# Nanobody substitutions against a McjB domain protein

The target was the Microcin J25-processing protein McjB C-terminal domain-containing protein from Actinomycetes.

Target sequence: MVSVPVALGERARLSFAERCAALGCAAVARVLVSRSPRTLCRVLEAVRRGARPATEPQAARARHAVVTVSVRCAGNGCLQRSVATVLLCRLRGRWPQWCTGVRTEPFRAHAWVAVDGRPVGEPDDTRLYRPLLRVPR

Starting nanobody, numbered sequentially: EVQLVESGGGLVQPGGSLTLSCAASGFPFSRYANAWYRQAPGKKRELVAGVPIFDGPRYMDSVKGRFTISRDNAKNSVYLQMNSLRAEDTAVYYCAAISIDDGEIEYWGQGTLVTVSS

Here is the predicted structure of the unmutated complex.
Amino acid sequence: MVSVPVALGERARLSFAERCAALGCAAVARVLVSRSPRTLCRVLEAVRRGARPATEPQAARARHAVVTVSVRCAGNGCLQRSVATVLLCRLRGRWPQWCTGVRTEPFRAHAWVAVDGRPVGEPDDTRLYRPLLRVPR
Amino acid sequence: EVQLVESGGGLVQPGGSLTLSCAASGFPFSRYANAWYRQAPGKKRELVAGVPIFDGPRYMDSVKGRFTISRDNAKNSVYLQMNSLRAEDTAVYYCAAISIDDGEIEYWGQGTLVTVSS
């Protein structure tokens, strides 16, 4: 984070339009993750249609925007975070890989966004999750 | 109130079969992944099989091909079909529910005993 000369916080680095788009995507994602897993996957596959592949910087910026505007997405809400991130990428005409996965020791589930198989903005131990579901482009 | 209730345990001879059931109530079942764990005397509790929300099941190596985990969302139930049972499968079997929000086990059942003895 920039230190002394910047009077504005992290939120000021996102444009108003970008902040609104991220909030909208987080809200839509909250609704989508309340649906059955089958419905969620079908909706994401439909929404992806026609999008170009996202680059790693594009996915990273979308993820950053989502976690900046939503406390739930910044915290433990990995499913909502991942869905909001792909929706924001889609508003920009792009689509990263949407992934879910599990690890067995301990048994945990996770959801994230990847580009060329590489998780974006995730802890290093995300590599221990074996992907079980992707919505690629 | 949240409950996970296991049933179907019992005494069975080697090579036999059992079906374990786990009935869930008090939470939106379709929004949780499920797993079966087991704990043999003197051993750590270990994962046997898991069924993630968005994909197919996972099994520990020693039970692959013998055990099948399945779920029935209409009945809010998870099953473990255990075939070709061996003495080393003797354990208390626990049902677990894994939260979609943080991916961690949120609820455990009380367990059902499976004894495989000749």
């Amino acid at each position: 984070m920039v230190s002394v000369p910047v009077a504005l916080g992290e939120r000021a680095r996102l444009s108003f339009a970008e902040r609104c788009a991220a909030l909208g995507c987080a809200a839509v994602a909250r609704v989508l993750v309340s649906r059955s897993p089958r419905t969620l996957c079908r909706v994401l596959e439909a929404v992806r249609r026609g999008a170009r592949p996202a680059t790693e910087p594009q996915a990273a910026r979308a993820r950053h925007a989502v976690v900046t505007v939503s406390v739930r997405c910044a915290g433990n809400g990995c499913l909502q975070r991942s869905v909001a991130t792909v929706l924001l990428c889609r508003l920009r005409g792009r689509w990263p890989q949407w992934c879910t996965g599990v690890r067995t020791e301990p048994f945990r589930a996770h959801a994230w966004v990847a580009v060329d198989g590489r998780p974006v903005g995730e802890p290093d131990d995300t590599r221990l999750y074996r992907p079980l579901l992707r919505v690629p482009r | 109130e949240v409950q996970l209730v296991e049933s179907g345990g019992g005494l069975v001879q080697p090579g036999g079969s059992l079906t374990l059931s786990c009935a869930a109530s008090g939470f939106p079942f379709s929004r949780y992944a499920n797993a079966w764990y087991r704990q043999a005397p003197g051993k750590k509790r270990e994962l046997v099989a898991g069924v993630p929300i968005f994909d197919g099941p996972r099994y520990m190596d020693s039970v692959k091909g013998r055990f099948t985990i399945s779920r029935d969302n209409a009945k809010n139930s998870v099953y473990l079909q255990m075939n070709s049972l061996r003495a080393e499968d003797t354990a208390v079997y626990y049902c677990a529910a894994i939260s979609i929000d943080d991916g961690e086990i949120e609820y455990w059942g009380q367990g059902t005993l499976v004894t495989v003895s000749s």

All structures and binding outcomes described here were computed, and none was measured in an experiment.

## G50R+D101S+D102Y

Predicted binding was far weaker for G50R+D101S+D102Y, so the starting nanobody remained the working design. G50 in CDR2 had grazed target F107, while D101 and D102 in CDR3 lay by target N76. The mutant could not be placed reliably, leaving the responsible substitution unknown.

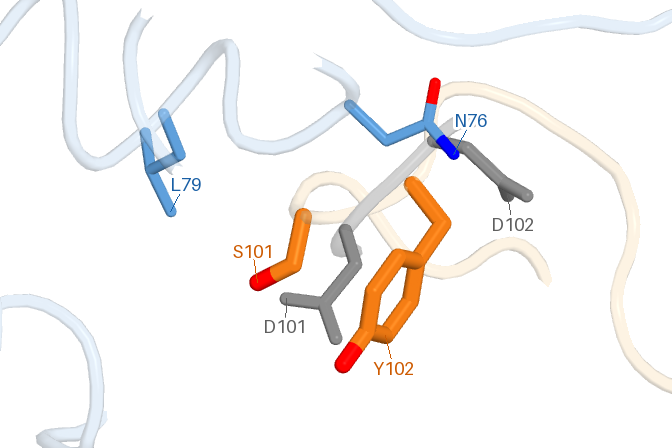
D101S+D102Y near target N76 and L79, with old side chains gray, new ones orange and target residues blue. These views use one predicted model apiece and draw its polar contacts as dashes; a bond that most other predictions lack is treated as absent in the text.

## D102T

With D102T, computed binding went up, and the mutant became the working design. Threonine rested against target N76 as aspartate had, while binder R58 stopped packing against target R130. These contacts did not explain the gain, though a compact, uncharged side chain may have suited the site better.

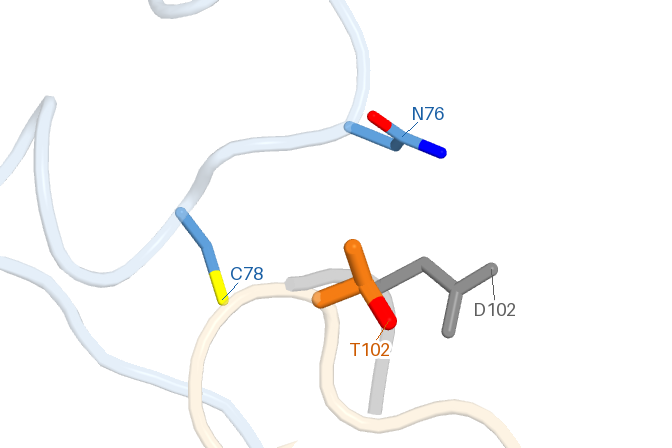
D102T beside target N76 and C78.

## I53V+D101N

The predicted effect of I53V+D101N was positive, and both substitutions were kept. In CDR2, valine preserved the contact with target P37. N101 retained the backbone hydrogen bonds that D101 by then made to target C78 and L79, and added packing against L79 and a hydrogen bond to the Q80 backbone. These additions plausibly helped, but neither substitution was tested alone.

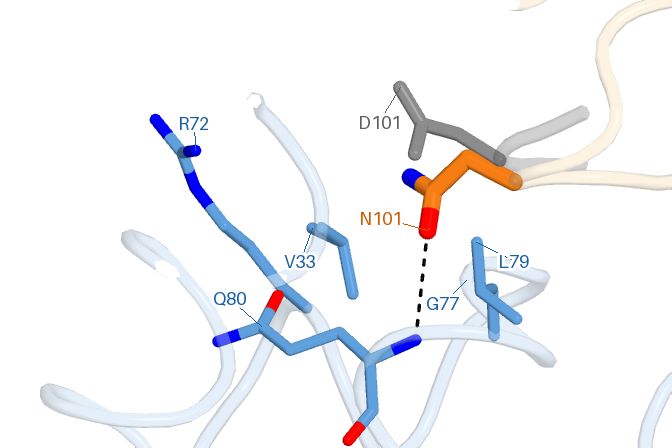
D101N among target G77, L79 and Q80.

## A33W+P52K+R58L

By the model, A33W+P52K+R58L was less likely to bind, and it was set aside. In CDR2, P52 had touched target V102 and F107, whereas lysine found no stable partner. The nanobody shifted, with W33 in CDR1 against target A109 and L58 against target V102 and L132. Binder L47 lost target F107 and binder V53 lost target P37, so the new hydrophobic contacts may not have repaid the old.

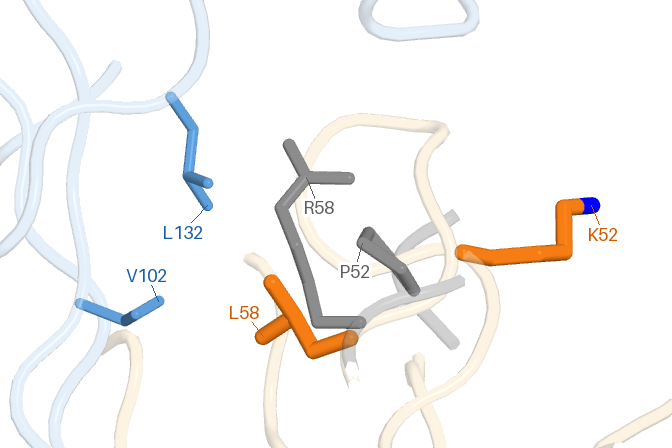
R58L+P52K near target V102 and L132, with the old binder laid onto the new pose.

## T102Q+G103L

Computed binding fell sharply with T102Q+G103L, which was dropped. In CDR3, T102 had contacted target N76, and G103 had bonded backbone to backbone with target A109. No dependable pose emerged. Such a close approach may have required glycine, although this pair could not isolate the cause.

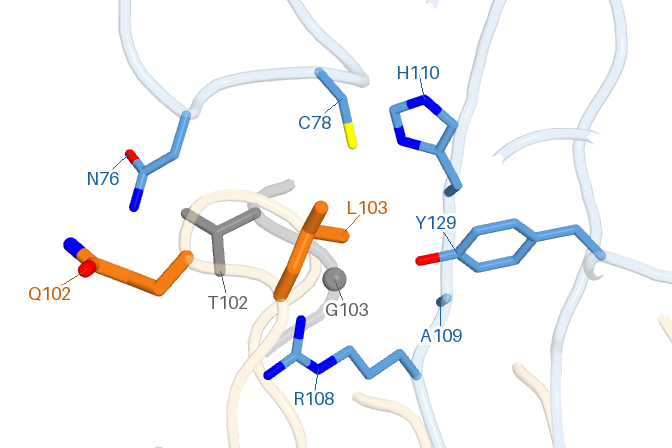
T102Q+G103L laid onto the earlier pose, near target N76, R108 and A109.

## R31S+R58I+T102G

R31S+R58I+T102G had a strongly negative predicted effect and was not kept. In CDR1, the short serine lost arginine's hydrogen bond to the target S34 backbone. Position 58 traded target V102 and T104 for F107. G102 gained a backbone hydrogen bond with target N76, but neighbouring N101 lost its own to target L79. Either lost bond, or a more flexible CDR3, could have contributed.

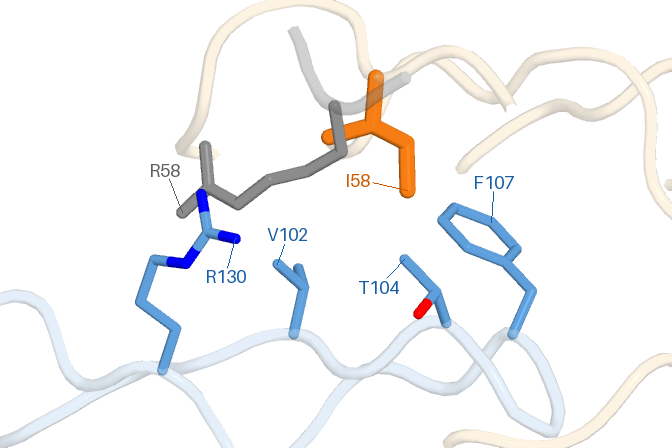
R58I with target V102, T104, F107 and R130.

## G103E

G103E alone made the nanobody far less likely to bind, by the model, and the working design stood. As with the mutant carrying leucine here, the complex could not be modelled with confidence. A side chain probably obstructed the backbone pairing with target A109, or disfavored a loop shape open to glycine.

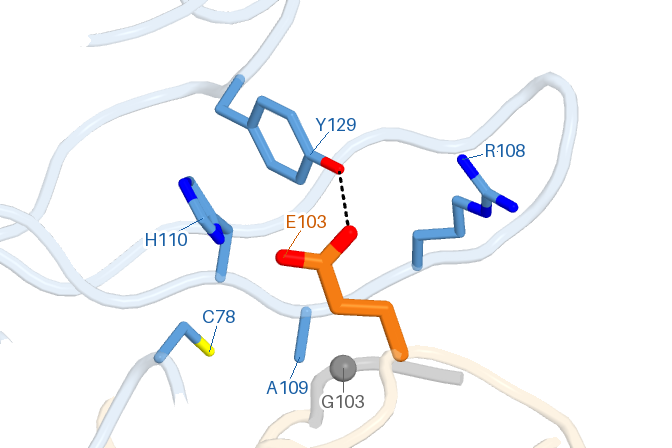
G103E beside target R108, A109 and H110.

## D55Y

Predicted binding was much weaker with D55Y, and it was discarded. The CDR2 aspartate had touched only target L132. Tyrosine spread across target T100, G101, V102, L132 and L133, hydrogen bonding to T100 and G101. The contacts did not account for the loss: a richer-looking interface was no guarantee of a better prediction.

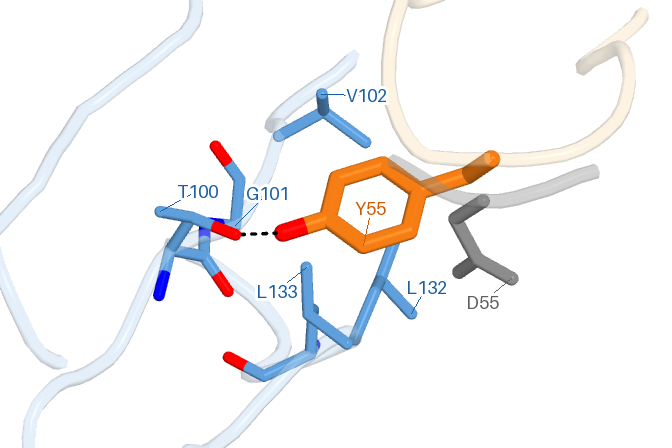
D55Y among target T100, G101, V102, L132 and L133.

## F54R+T102H

F54R+T102H sent computed binding steeply down and was rejected. F54 in CDR2 had nestled against target P37, C41, T100 and R134, and binder T102 against target N76. The mutant had no trustworthy pose. A positive charge in a partly nonpolar site beside target R134 was a plausible cause, but the histidine could also have mattered.

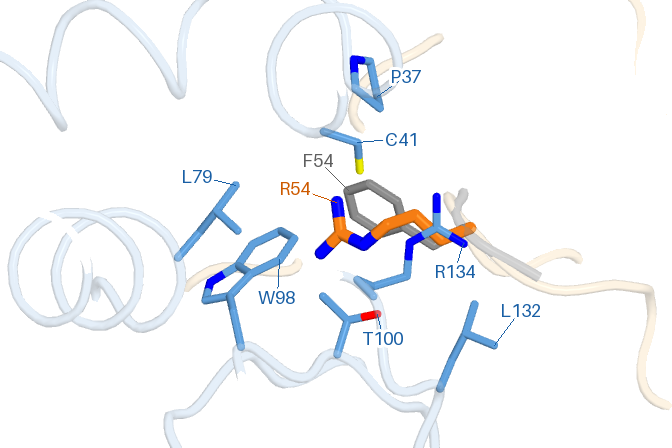
F54R laid onto the earlier pose, near target P37, C41, T100 and R134.

## A33D+R58Y+I98V

For A33D+R58Y+I98V the predicted effect was negative, so nothing was carried forward. Y58 kept target T104, gave up V102 and hydrogen bonded to R130. D33 and the CDR3 residue V98 both lay against target F107. That ring thus had a new charged neighbour and a smaller hydrophobic partner, either of which may have been costly.

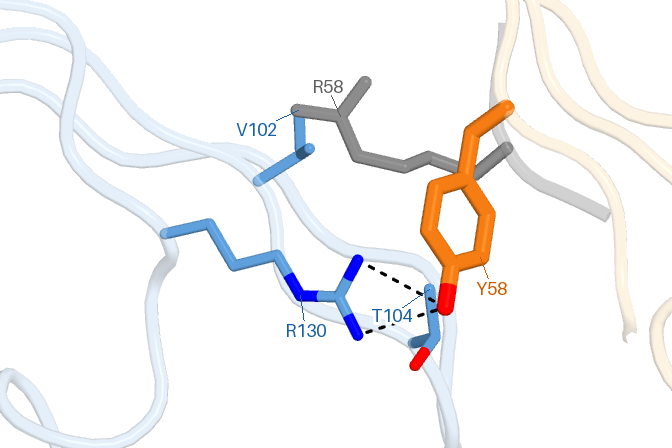
R58Y with target V102, T104 and R130.

## P52W

P52W weakened predicted binding, and proline stayed. Tryptophan kept the contact with target V102 but exchanged F107 for A109, while binder R58 came close to the like-charged target R130. An awkward fit or that repulsion may have outweighed what the large ring offered.

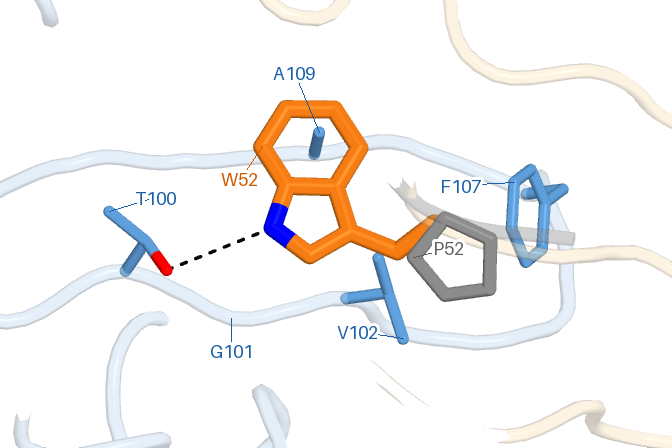
P52W near target V102, F107 and A109.

## F54Y+D55F+I98Y

F54Y+D55F+I98Y was far less likely to bind, by the model, and the working design was unchanged. F54 had sat by target P37 and C41, D55 by target L132, and I98 by target F107, but the mutant could not be positioned with any certainty. The result echoed the earlier aromatic substitution at position 55, though extra bulk at any of the three sites could have been responsible.

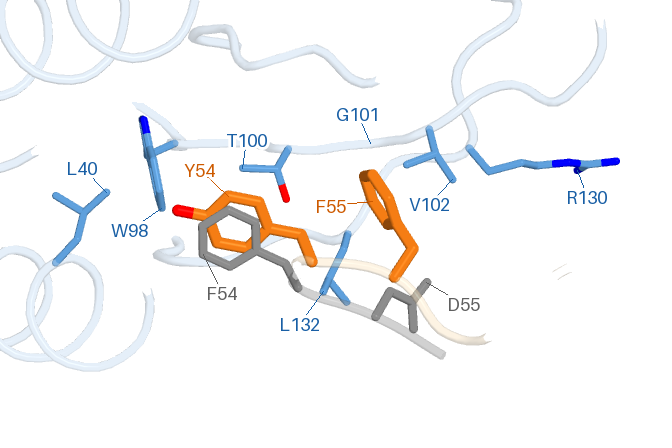
F54Y+D55F laid onto the earlier pose, near target W98, T100 and L132.

## R31H

Predicted binding was stronger with R31H, which entered the working design. Arginine had leaned on target S34 and bonded to its backbone. Histidine hydrogen bonded along the backbone of target V33, S34 and R35, where a helix gave way to a loop. Its compact polar ring seemed well suited to the backbone groups exposed there.

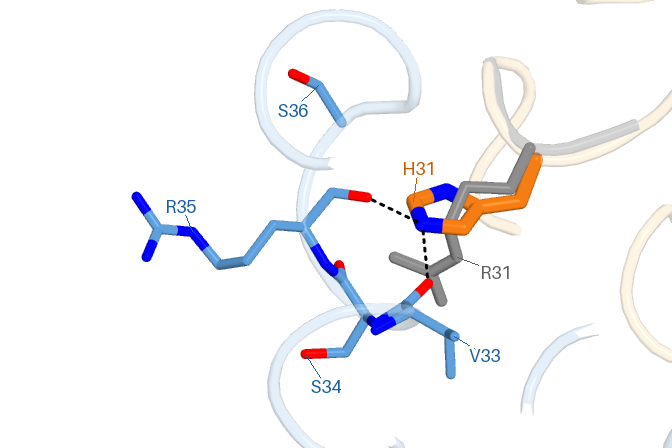
R31H beside target V33, S34 and R35.

## H31Y

With H31Y, computed binding went far down, so histidine was retained. Tyrosine lay along the target from V33 to P37 and hydrogen bonded to the backbone of S34, R35 and S36, giving up histidine's bond to V33. The larger ring may have fitted the helix end less well, but the contacts did not explain so large a drop.

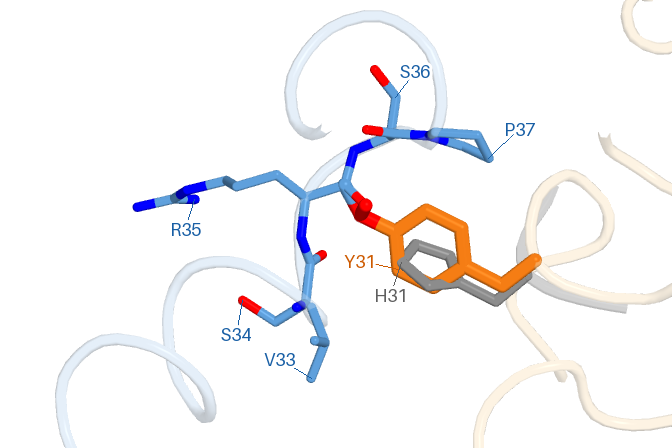
H31Y along target V33, S34, R35, S36 and P37.

## I98Q

The predicted effect of I98Q was strongly negative, and isoleucine stayed. Glutamine still touched target F107, added a hydrogen bond to its backbone and reached R108, while binder H31 lost its bond to target V33. Placing a polar amide against an aromatic ring probably cost more than the new bond returned.

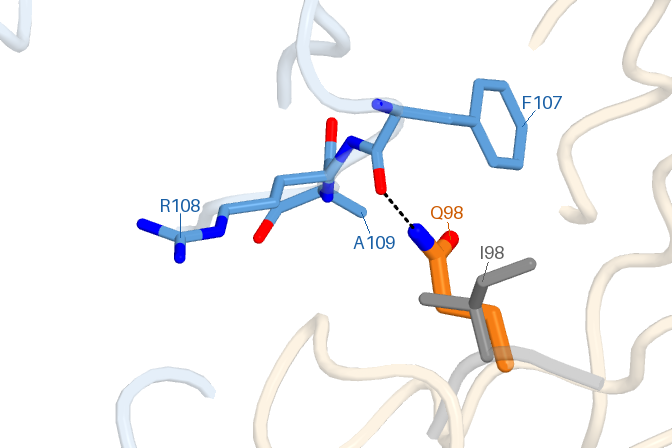
I98Q beside target F107, R108 and A109.

## G50H

G50H greatly weakened predicted binding and was left behind. Glycine had only brushed target F107, and with histidine no reliable complex was found, as with the earlier mutant carrying arginine here. The absence of a side chain probably left room for the target's ring.

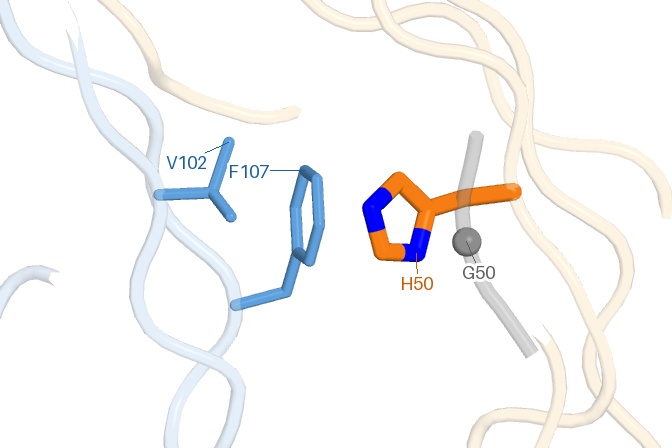
G50H near target V102 and F107.

## N34I+P52Y+R58D

N34I+P52Y+R58D was more likely to bind, by the model, and became the working design. Y52 kept proline's contact with target V102, extended to G101, L132 and L133, and hydrogen bonded to T100. D58 left target V102, stayed against T104 and formed a salt bridge with R130, whose charge arginine could only have repelled. I34 in CDR1, like asparagine before it, hardly met target F107.

Elsewhere, binder F54 exchanged target C41 and T100 for R38, and binder H31 lost its bond to target S34. The tyrosine and the salt bridge were plausible sources of the gain, but no mutant separated the three substitutions.

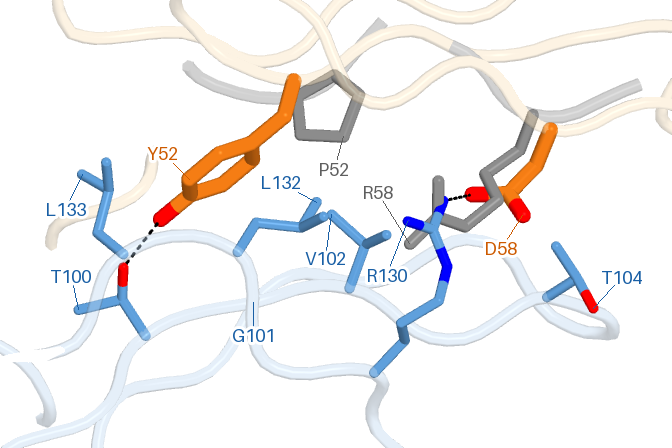
P52Y+R58D among target T100, V102, T104, R130 and L132.

## The resulting design

The best design overall carried R31H+N34I+P52Y+I53V+R58D+D101N+D102T. Its predicted binding was far stronger than that of the starting nanobody, and its interface was modelled with confidence.

Final sequence: EVQLVESGGGLVQPGGSLTLSCAASGFPFSHYAIAWYRQAPGKKRELVAGVYVFDGPDYMDSVKGRFTISRDNAKNSVYLQMNSLRAEDTAVYYCAAISINTGEIEYWGQGTLVTVSS

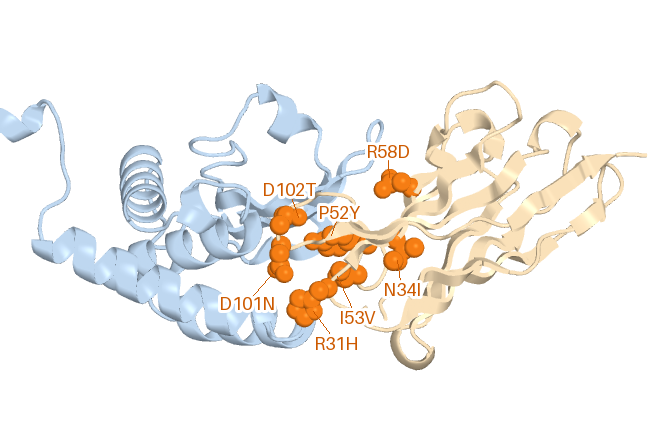
The whole final complex, with the target pale blue, the binder pale orange and side chains that differ from the start as orange spheres.

## What the predictions favored

Around target F107, the predictions favored nonpolar binder residues (A33, A35, L47 and I98), with glycine at position 50. V53 and F54 provided another hydrophobic patch against target P37. Across the target's strands, the preferred combination had tyrosine at 52 and aspartate at 58, the latter opposite target R130.

The target's backbone mattered too. Histidine was the best residue tried at 31, bonding to target V33 and R35. In CDR3, the predictions favored compact, neutral N101 and T102 by target N76, C78 and L79, and glycine at 103 against target A109.

They argued against large side chains at 50 or 103, tyrosine at 31 or 55, tryptophan at 52 and glutamine at 98. Replacing F54 or enlarging residue 102 also fared poorly, though these were tried only alongside other substitutions. Added contacts alone were a poor guide to predicted binding.